# Reading a minibinder's interface with LrpC, edit by edit

The target is the HTH-type transcriptional regulator LrpC: MASEPRRNGLLDPTNIRLIEELQANARLTLAELGRRVGLSAPAVAERMGRLEDAGVITGYHAAVDPRALGYGLGAILRIRPAPRQIAAVADLARETGEVAECHRITGEDCFLMRLHVRDVEQLEELIDRFAFFGQTTTSIMQTSPVASRPAPLPGP

The starting design is an 88-residue minibinder: RRALASTLTRSGRVLSFTLTSGSGLTYAFLTFSETDDGHLELEIQTYFPPPGSDEDREDYPRFRKLFRAILKLFIDLFLDALARRRRR

A model of the two together, with the target as the first chain:
Amino acid sequence: MASEPRRNGLLDPTNIRLIEELQANARLTLAELGRRVGLSAPAVAERMGRLEDAGVITGYHAAVDPRALGYGLGAILRIRPAPRQIAAVADLARETGEVAECHRITGEDCFLMRLHVRDVEQLEELIDRFAFFGQTTTSIMQTSPVASRPAPLPGP
Amino acid sequence: RRALASTLTRSGRVLSFTLTSGSGLTYAFLTFSETDDGHLELEIQTYFPPPGSDEDREDYPRFRKLFRAILKLFIDLFLDALARRRRR
Repeated sequence: MASEPRRNGLLDPTNIRLIEELQANARLTLAELGRRVGLSAPAVAERMGRLEDAGVITGYHAAVDPRALGYGLGAILRIRPAPRQIAAVADLARETGEVAECHRITGEDCFLMRLHVRDVEQLEELIDRFAFFGQTTTSIMQTSPVASRPAPLPGP
Repeated sequence: RRALASTLTRSGRVLSFTLTSGSGLTYAFLTFSETDDGHLELEIQTYFPPPGSDEDREDYPRFRKLFRAILKLFIDLFLDALARRRRR
């Protein structure tokens, strides 16, 4: 069956601590995680497995600076799709690797995307592709005081 | 002949560029500005070429070529201004 419980029993204080430690450093060993939360390594592994199976932990990834990869230009693109083009915009965003995130939002500009591109030529190419489906507004990212971070963990 | 028209204007610290078709449709609008307190703003708006007329559709390749050039100019102005801010 596809339904996991909404994790009412999964977010006990120990699992919240475990998530907190993993969000700070996912490369900790099971033994080190266990020492920090007061569990044996097998107990940590069991708890992590449950969090993963329930979809509370959705994955583990290296965080990489796009500038180190040669993506020297960040942009926020909003689009007001032409009639009946909402699905096409979503599809284009999914297939375009330079789109780091894409959200459908309320309002006339009903998509918002964060782009990482190498240069102006690449930015123009992306704007042109999306502009085929609607009116675009693009702003250049200057700094990101909070680049990305998870929602706060629930309190005690 | 008429075809694409472009207008570059400066009003105080705001530099604007508008690209319009011969039929008056706006293809693009770019603004660059720097406030007195050092905030830089760059906004790039495009309006996909509507199927308004055969002339507008024929203008689209020229629009893309000019838009690319203007986009580069505005981003270069922005990056230069940003670099000057860091030296201060």

The site on the target has two parts: a strand running from Gly134 to Ile140, and a helical stretch with hydrophobic Val120, Leu123 and Ile127 among acidic Glu121, Glu124 and Asp128. The binder pairs its fourth strand with the target strand and lays its helix against the helical stretch.

None of these binders has been made or assayed, so every structure and binding effect here is a prediction. Each trial edits the parent sequence, meaning the best design so far. Edited residues are always the binder's, and their contact partners are the target's.

## Trial 1

Q: Thr46, on the binder's strand, hydrogen-bonds to target Thr136 through backbone and side chain. What does Thr46 to Tyr do to predicted affinity?

A: It leaves it about unchanged, and the parent sequence stays. Tyr46 keeps the backbone pairing, packs on Ile127 and Ala131, and hydrogen-bonds to Asp128. A large side chain seems to fit here without adding much.

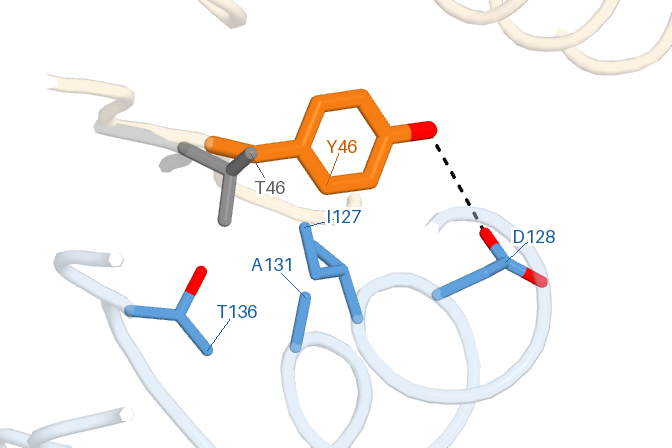
Thr46 to Tyr near target Ile127, Asp128, Ala131 and Thr136, with the old side chain gray, the new one orange and target residues blue. These views use one predicted model apiece and draw its polar contacts as dashes; some don't hold up in repeat predictions, and the text doesn't count them.

## Trial 2

Q: Strand residue Ile44 pairs its backbone with target Thr138 and packs on Thr138 and Ile140. Does Ile44 to Ser weaken or strengthen modelled binding?

A: It weakens it, and the edit is dropped. Ser44 keeps the backbone bond but loses the packing, probably because it is too small and polar to cover that surface.

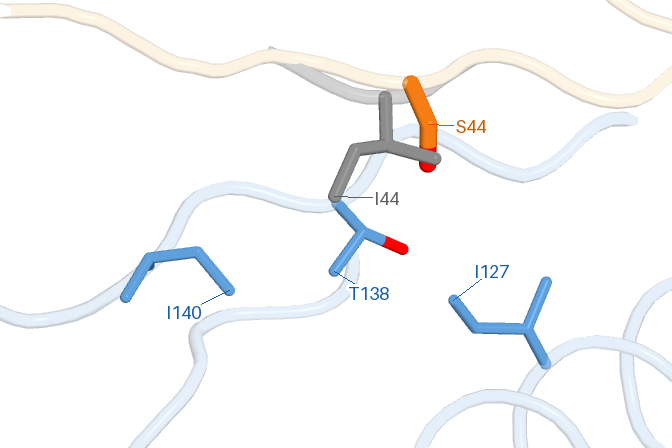
Ile44 to Ser, with target Ile127, Thr138 and Ile140.

## Trial 3

Q: Ile44 lies against target Thr138 and Ile140, while Phe48, in the following loop, touches target Ala82, Phe132 and Gly134. Which way do Ile44 to Asp and Phe48 to Asn shift predicted affinity?

A: Steeply downward, and both are discarded. No reliable bound structure emerges. Burying a charge at position 44 is plausibly costly, but the two effects cannot be separated.

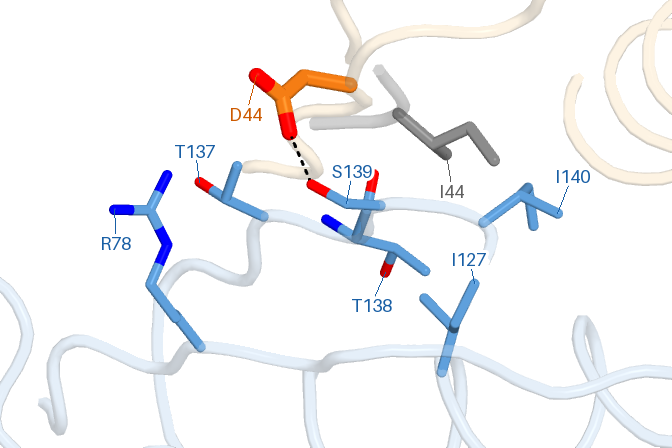
Ile44 to Asp, with target Arg78, Ile127 and Thr137 through Ile140.

## Trial 4

Q: Leu82, late in the binder's helix, only grazes target Gln142. Tell me what Leu82 to Gly does to computed affinity.

A: Very little, so the parent sequence stands. Gly82 makes no lasting contact, which suggests the leucine contributes little.

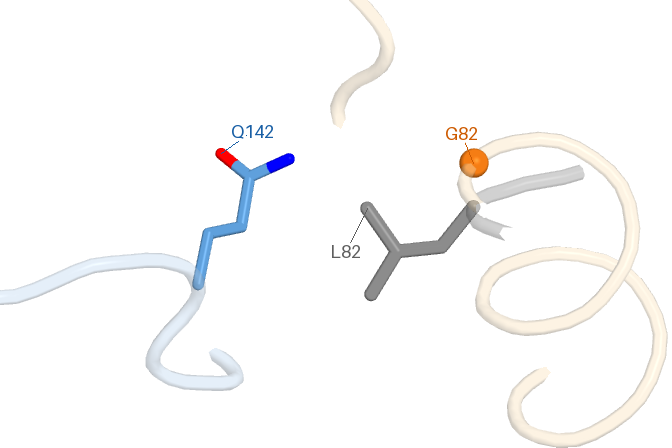
Leu82 to Gly, with target Gln142.

## Trial 5

Q: On the binder's helix, Arg64 forms salt bridges with target Glu124 and Asp128, and Leu71 packs on Val120 and Glu124. Do Arg64 to Leu and Leu71 to Gln weaken or strengthen predicted binding?

A: They weaken it greatly and are not kept. The binder has no dependable placement. Losing charge pairing and putting an amide against hydrophobic Val120 could each contribute.

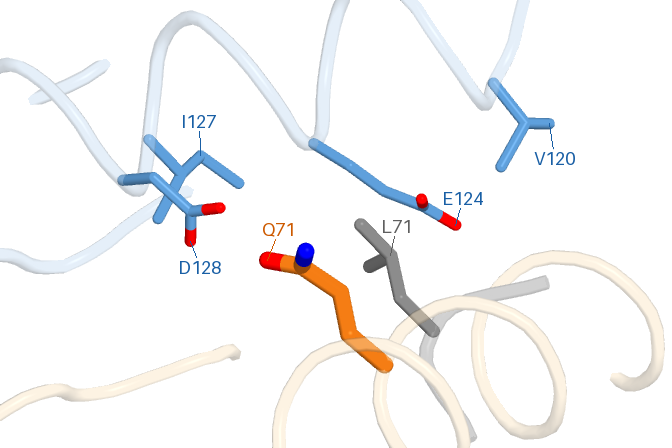
Leu71 to Gln, with target Val120, Glu124, Ile127 and Asp128.

## Trial 6

Q: Like Arg64, helix residue Arg68 makes a salt bridge with target Glu124. In which direction do Arg64 to Tyr and Arg68 to Glu move expected affinity?

A: Far downward, so the parent sequence remains. The bound arrangement becomes uncertain. Together the edits turn a positive patch negative, which probably repels the acidic target helix.

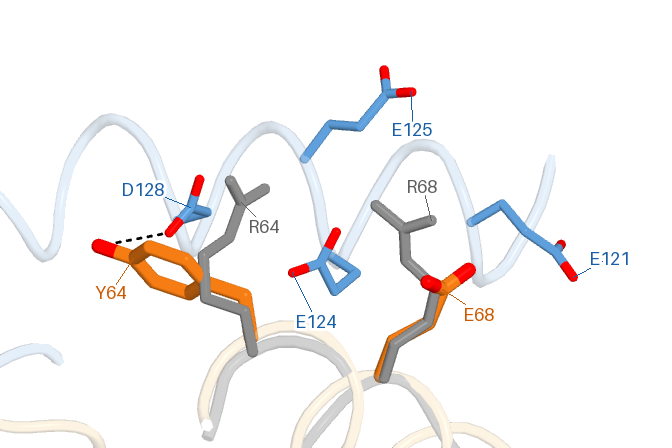
Arg64 to Tyr and Arg68 to Glu, with target Glu121, Glu124, Glu125 and Asp128.

## Trial 7

Q: Leu82 brushes target Gln142 at the edge of the site. What does Leu82 to Ile do to predicted affinity?

A: It leaves it roughly level, and the edit is not adopted. Ile82 makes the same glancing contact. Together with the glycine result, this suggests a tolerant position.

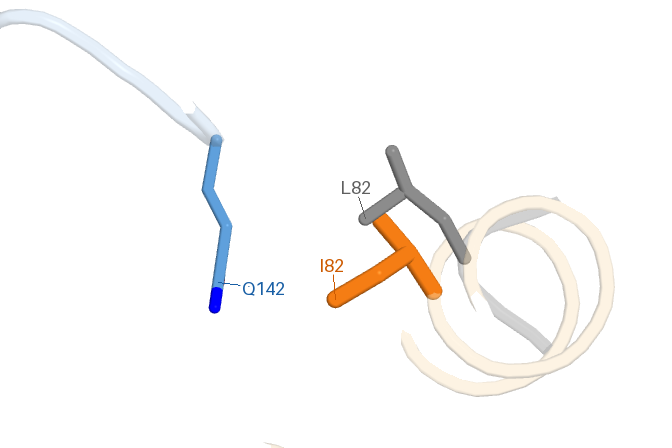
Leu82 to Ile, with target Gln142.

## Trial 8

Q: Strand residue Gln45 packs on target Thr137, and helix residue Tyr60 hydrogen-bonds to Asp128. Do Gln45 to Thr and Tyr60 to His weaken or strengthen modelled binding?

A: They strengthen it, and both enter the parent sequence. Thr45 packs on Gln135 instead, and His60 retains the bond to Asp128. Threonine's branched side chain favors strands and may steady this one, but either edit could supply the gain.

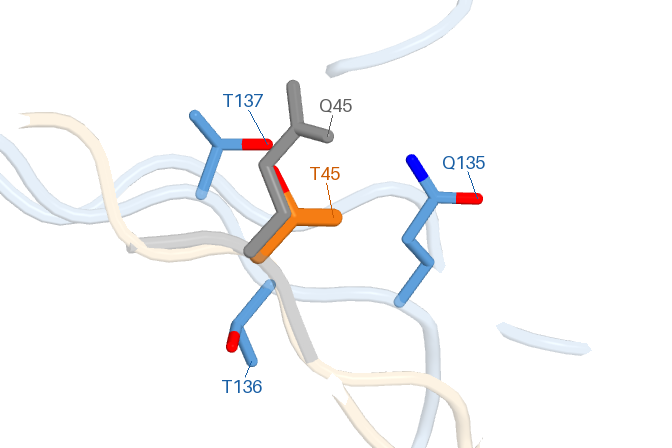
Gln45 to Thr, with target Gln135, Thr136 and Thr137.

## Trial 9

Q: In the binder's helix, Phe67 packs on target Glu124 and Ile127, and Leu71 now on Val120, Leu123 and Glu124. Predict the direction in which Phe67 to Met and Leu71 to Phe shift affinity.

A: Downward by a large predicted margin, and neither is retained. Met67 hardly reaches Glu124, while Phe71 leaves Val120 and Leu123 to sit on Glu124 and Ile127. Binder Arg68 also loses a salt bridge to Glu121. Both new residues are hydrophobic, so shape probably matters too.

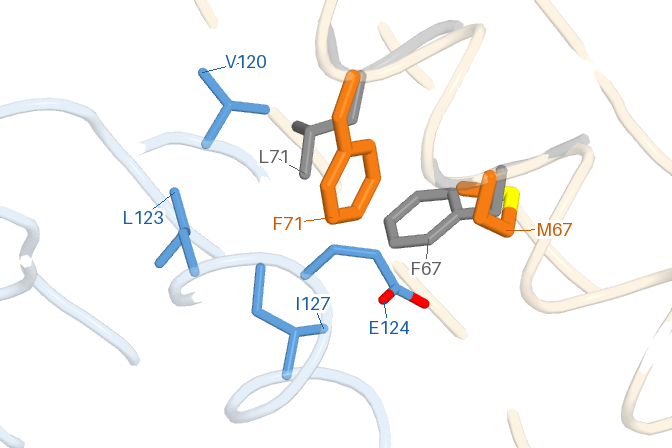
Phe67 to Met and Leu71 to Phe, with target Val120, Leu123, Glu124 and Ile127.

## Trial 10

Q: Ile44 pairs its backbone with target Thr138, and Phe67 rests on Glu124 and Ile127. Tell me what Ile44 to Tyr and Phe67 to Gln do to computed affinity.

A: They lower it sharply and are set aside. No trustworthy complex is predicted. Crowding at position 44 and lost hydrophobic packing at 67 are both possible causes.

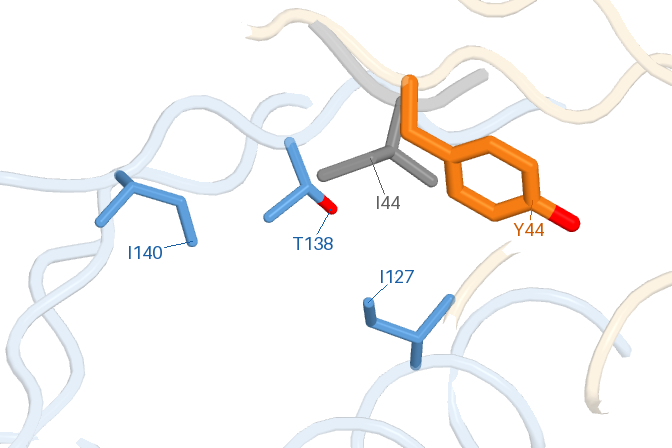
Ile44 to Tyr, with target Ile127, Thr138 and Ile140.

## Trial 11

Q: Thr46 still hydrogen-bonds to target Thr136 through backbone and side chain. Does Thr46 to Ala weaken or strengthen predicted binding?

A: Neither; it is about steady, and Thr46 stays. Ala46 preserves the backbone pairing. Binder Phe48 gains a backbone bond to Ala131, while Arg68 loses its salt bridge to Glu121. With tyrosine also tolerated, the backbone seems to do the main work here.

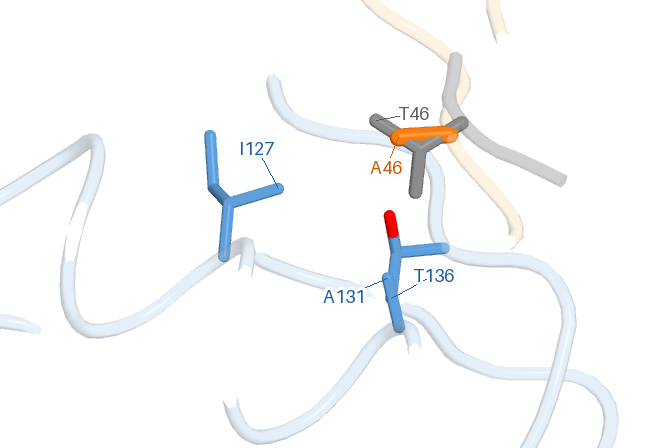
Thr46 to Ala, with target Ile127, Ala131 and Thr136.

## Trial 12

Q: Arg68 packs against target Glu121 and Glu124 and forms salt bridges with both. Which way does Arg68 to Glu, on its own, shift expected affinity?

A: Downward, and the arginine is kept. Glu68 still touches Glu124, but now brings like charges together. Repulsion in place of attraction is the likely cost.

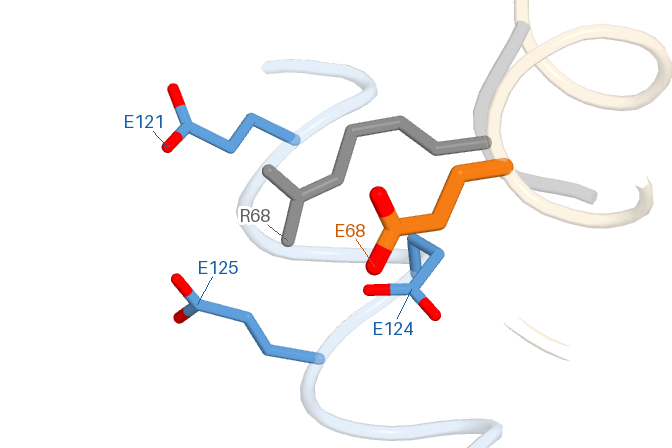
Arg68 to Glu, with target Glu121, Glu124 and Glu125.

## Trial 13

Q: Loop residue Phe48 lies on target Ala82, Phe132 and Gly134. What does Phe48 to Ala do to predicted affinity?

A: It raises it, and Ala48 joins the parent sequence. Only the contact with Gly134 remains, so the contacts do not explain the gain. Perhaps the loop settles more easily without the ring.

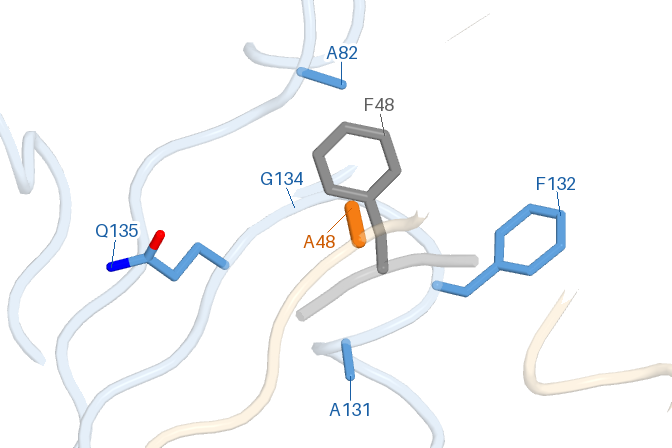
Phe48 to Ala, with target Ala82, Ala131, Phe132, Gly134 and Gln135.

## Trial 14

Q: Ile44 packs on target Thr138 and pairs with its backbone. Does Ile44 to Lys weaken or strengthen modelled binding?

A: It weakens it severely, and the edit is rejected. No convincing bound structure is found. Like the serine result, this suggests a need for a hydrophobic side chain where the strands meet.

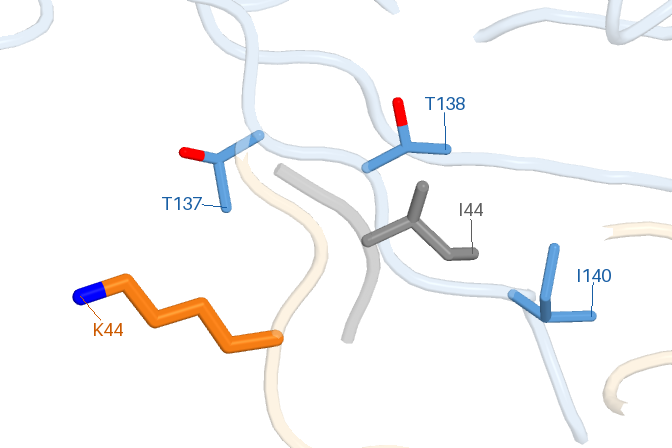
Ile44 to Lys, with the variant laid onto the earlier design's pose beside target Thr137, Thr138 and Ile140.

## Trial 15

Q: The ring of Phe67 sits against target Glu124 and Ile127. In which direction does Phe67 to Tyr move computed affinity?

A: Far downward, so Phe67 stays. Tyr67 touches the same residues, while binder Thr46 loses its side-chain bond to Thr136 and gains contact with Ala131. These changes hardly explain so large a drop. The added hydroxyl may be hard to accommodate in a snug, nonpolar space.

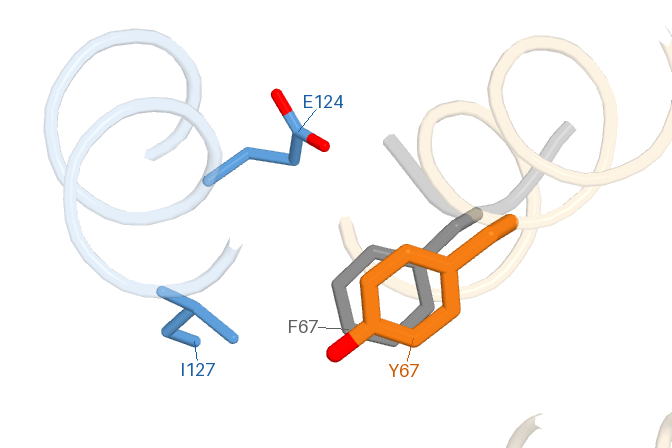
Phe67 to Tyr, with target Glu124 and Ile127.

## Trial 16

Q: Arg64 forms salt bridges with target Glu124 and Asp128 and also packs on Asp128. Tell me what Arg64 to Ala does to predicted affinity.

A: It lowers it, and the parent sequence holds. Ala64 only skims Glu124. The lost charge pairing is the likely reason, consistent with the earlier paired edits that remove this arginine.

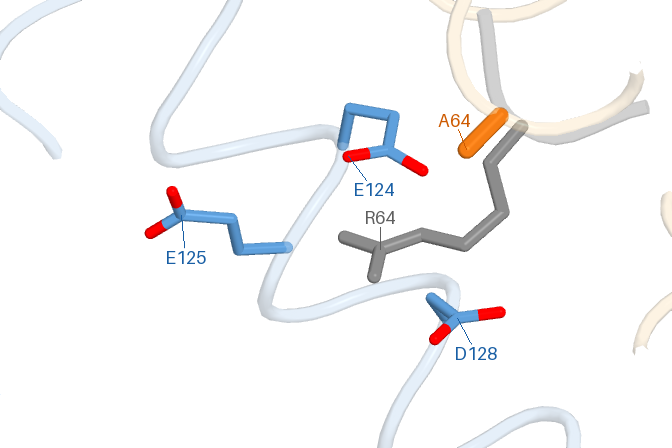
Arg64 to Ala, with target Glu124, Glu125 and Asp128.

## Trial 17

Q: Pro50, in the loop after the binder's pairing strand, has no persistent target contact. Does Pro50 to Arg weaken or strengthen modelled binding?

A: It strengthens it, and Arg50 is carried forward. The arginine has no persistent contact either, but binder Pro49 now packs on target Phe132. The benefit may be indirect, through a change in loop shape.

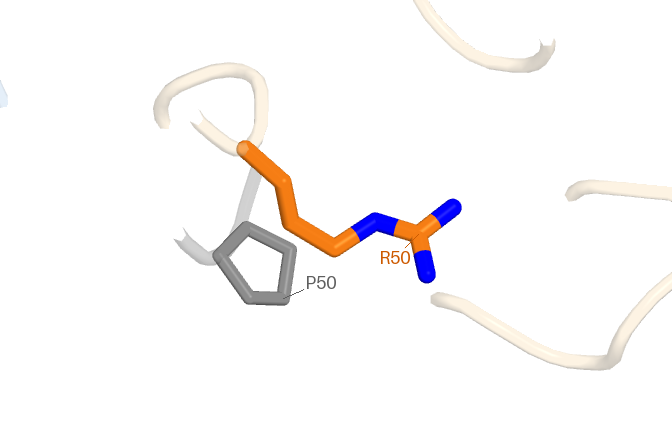
Pro50 to Arg, with the old binder laid onto the new pose and no target residue close enough to draw.

## Trial 18

Q: On the strand, Thr46 hydrogen-bonds to target Thr136 and now packs on Ile127, while Tyr47 packs on Gln135. Which way do Thr46 to Ala and Tyr47 to Gln shift predicted affinity?

A: Downward, and neither is kept. The backbone pairing and the Gln135 contact survive, but Ala46 no longer reaches Ile127. Despite some new contacts nearby, binder Glu43 loses a salt bridge to Arg78, Ala48 leaves Gly134 and Pro49 leaves Phe132. Trial 11 casts suspicion on the Tyr47 edit, but its parent sequence differs, so the cause remains open.

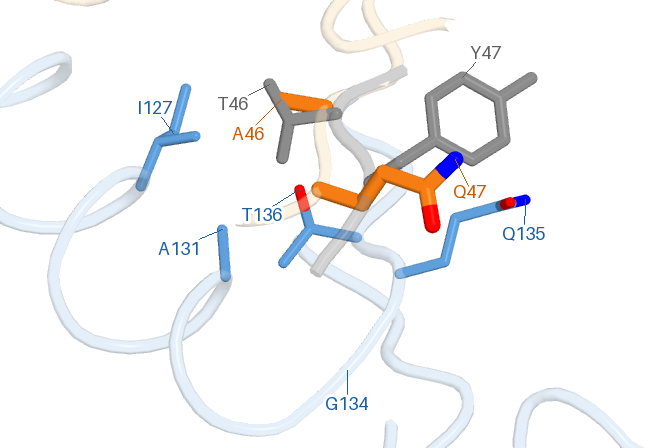
Thr46 to Ala and Tyr47 to Gln, with target Ile127, Ala131, Gly134, Gln135 and Thr136.

## The final design

The best design overall comes from trial 17: RRALASTLTRSGRVLSFTLTSGSGLTYAFLTFSETDDGHLELEITTYAPRPGSDEDREDHPRFRKLFRAILKLFIDLFLDALARRRRR

It carries Gln45 to Thr, Phe48 to Ala, Pro50 to Arg and Tyr60 to His. Its interface is confidently modelled, and it is predicted to bind far better than the starting design.

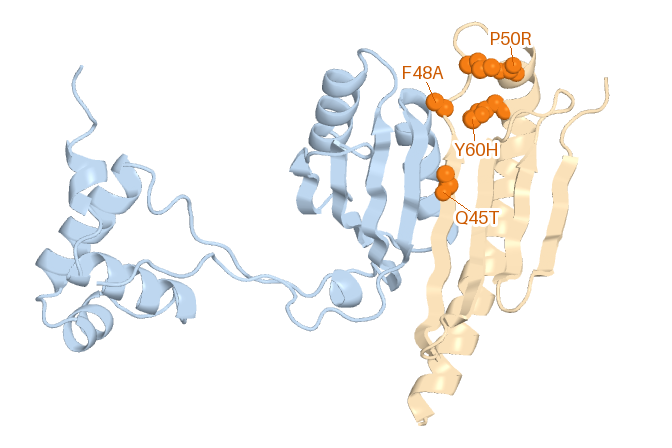
The whole final complex, with the target pale blue, the binder pale orange and side chains that differ from the start as orange spheres.

## What LrpC wants from a binder

The predictions favor a strand whose positions 44 and 46 pair with the backbone of target Thr138 and Thr136. Position 44 does best with hydrophobic isoleucine, whereas 46 tolerates small or large side chains. In the following loop they favor a small residue at 48 and arginine over proline at 50. Thr45 and His60 help as a pair.

On the binder's helix, they favor arginines at 64 and 68 facing target Glu121, Glu124 and Asp128. They also favor phenylalanine at 67 against Ile127, and leucine at 71 against Val120 and Leu123, though 71 is only ever edited alongside another position. Binder Leu42, Ile75 and Phe78 cover target Ile140 but go untested, and position 82 appears to matter little.

The changes to avoid, by these predictions, are polar or charged side chains at 44, a hydroxyl on the ring at 67, and removing or reversing the positive charge that faces the target's acidic helix.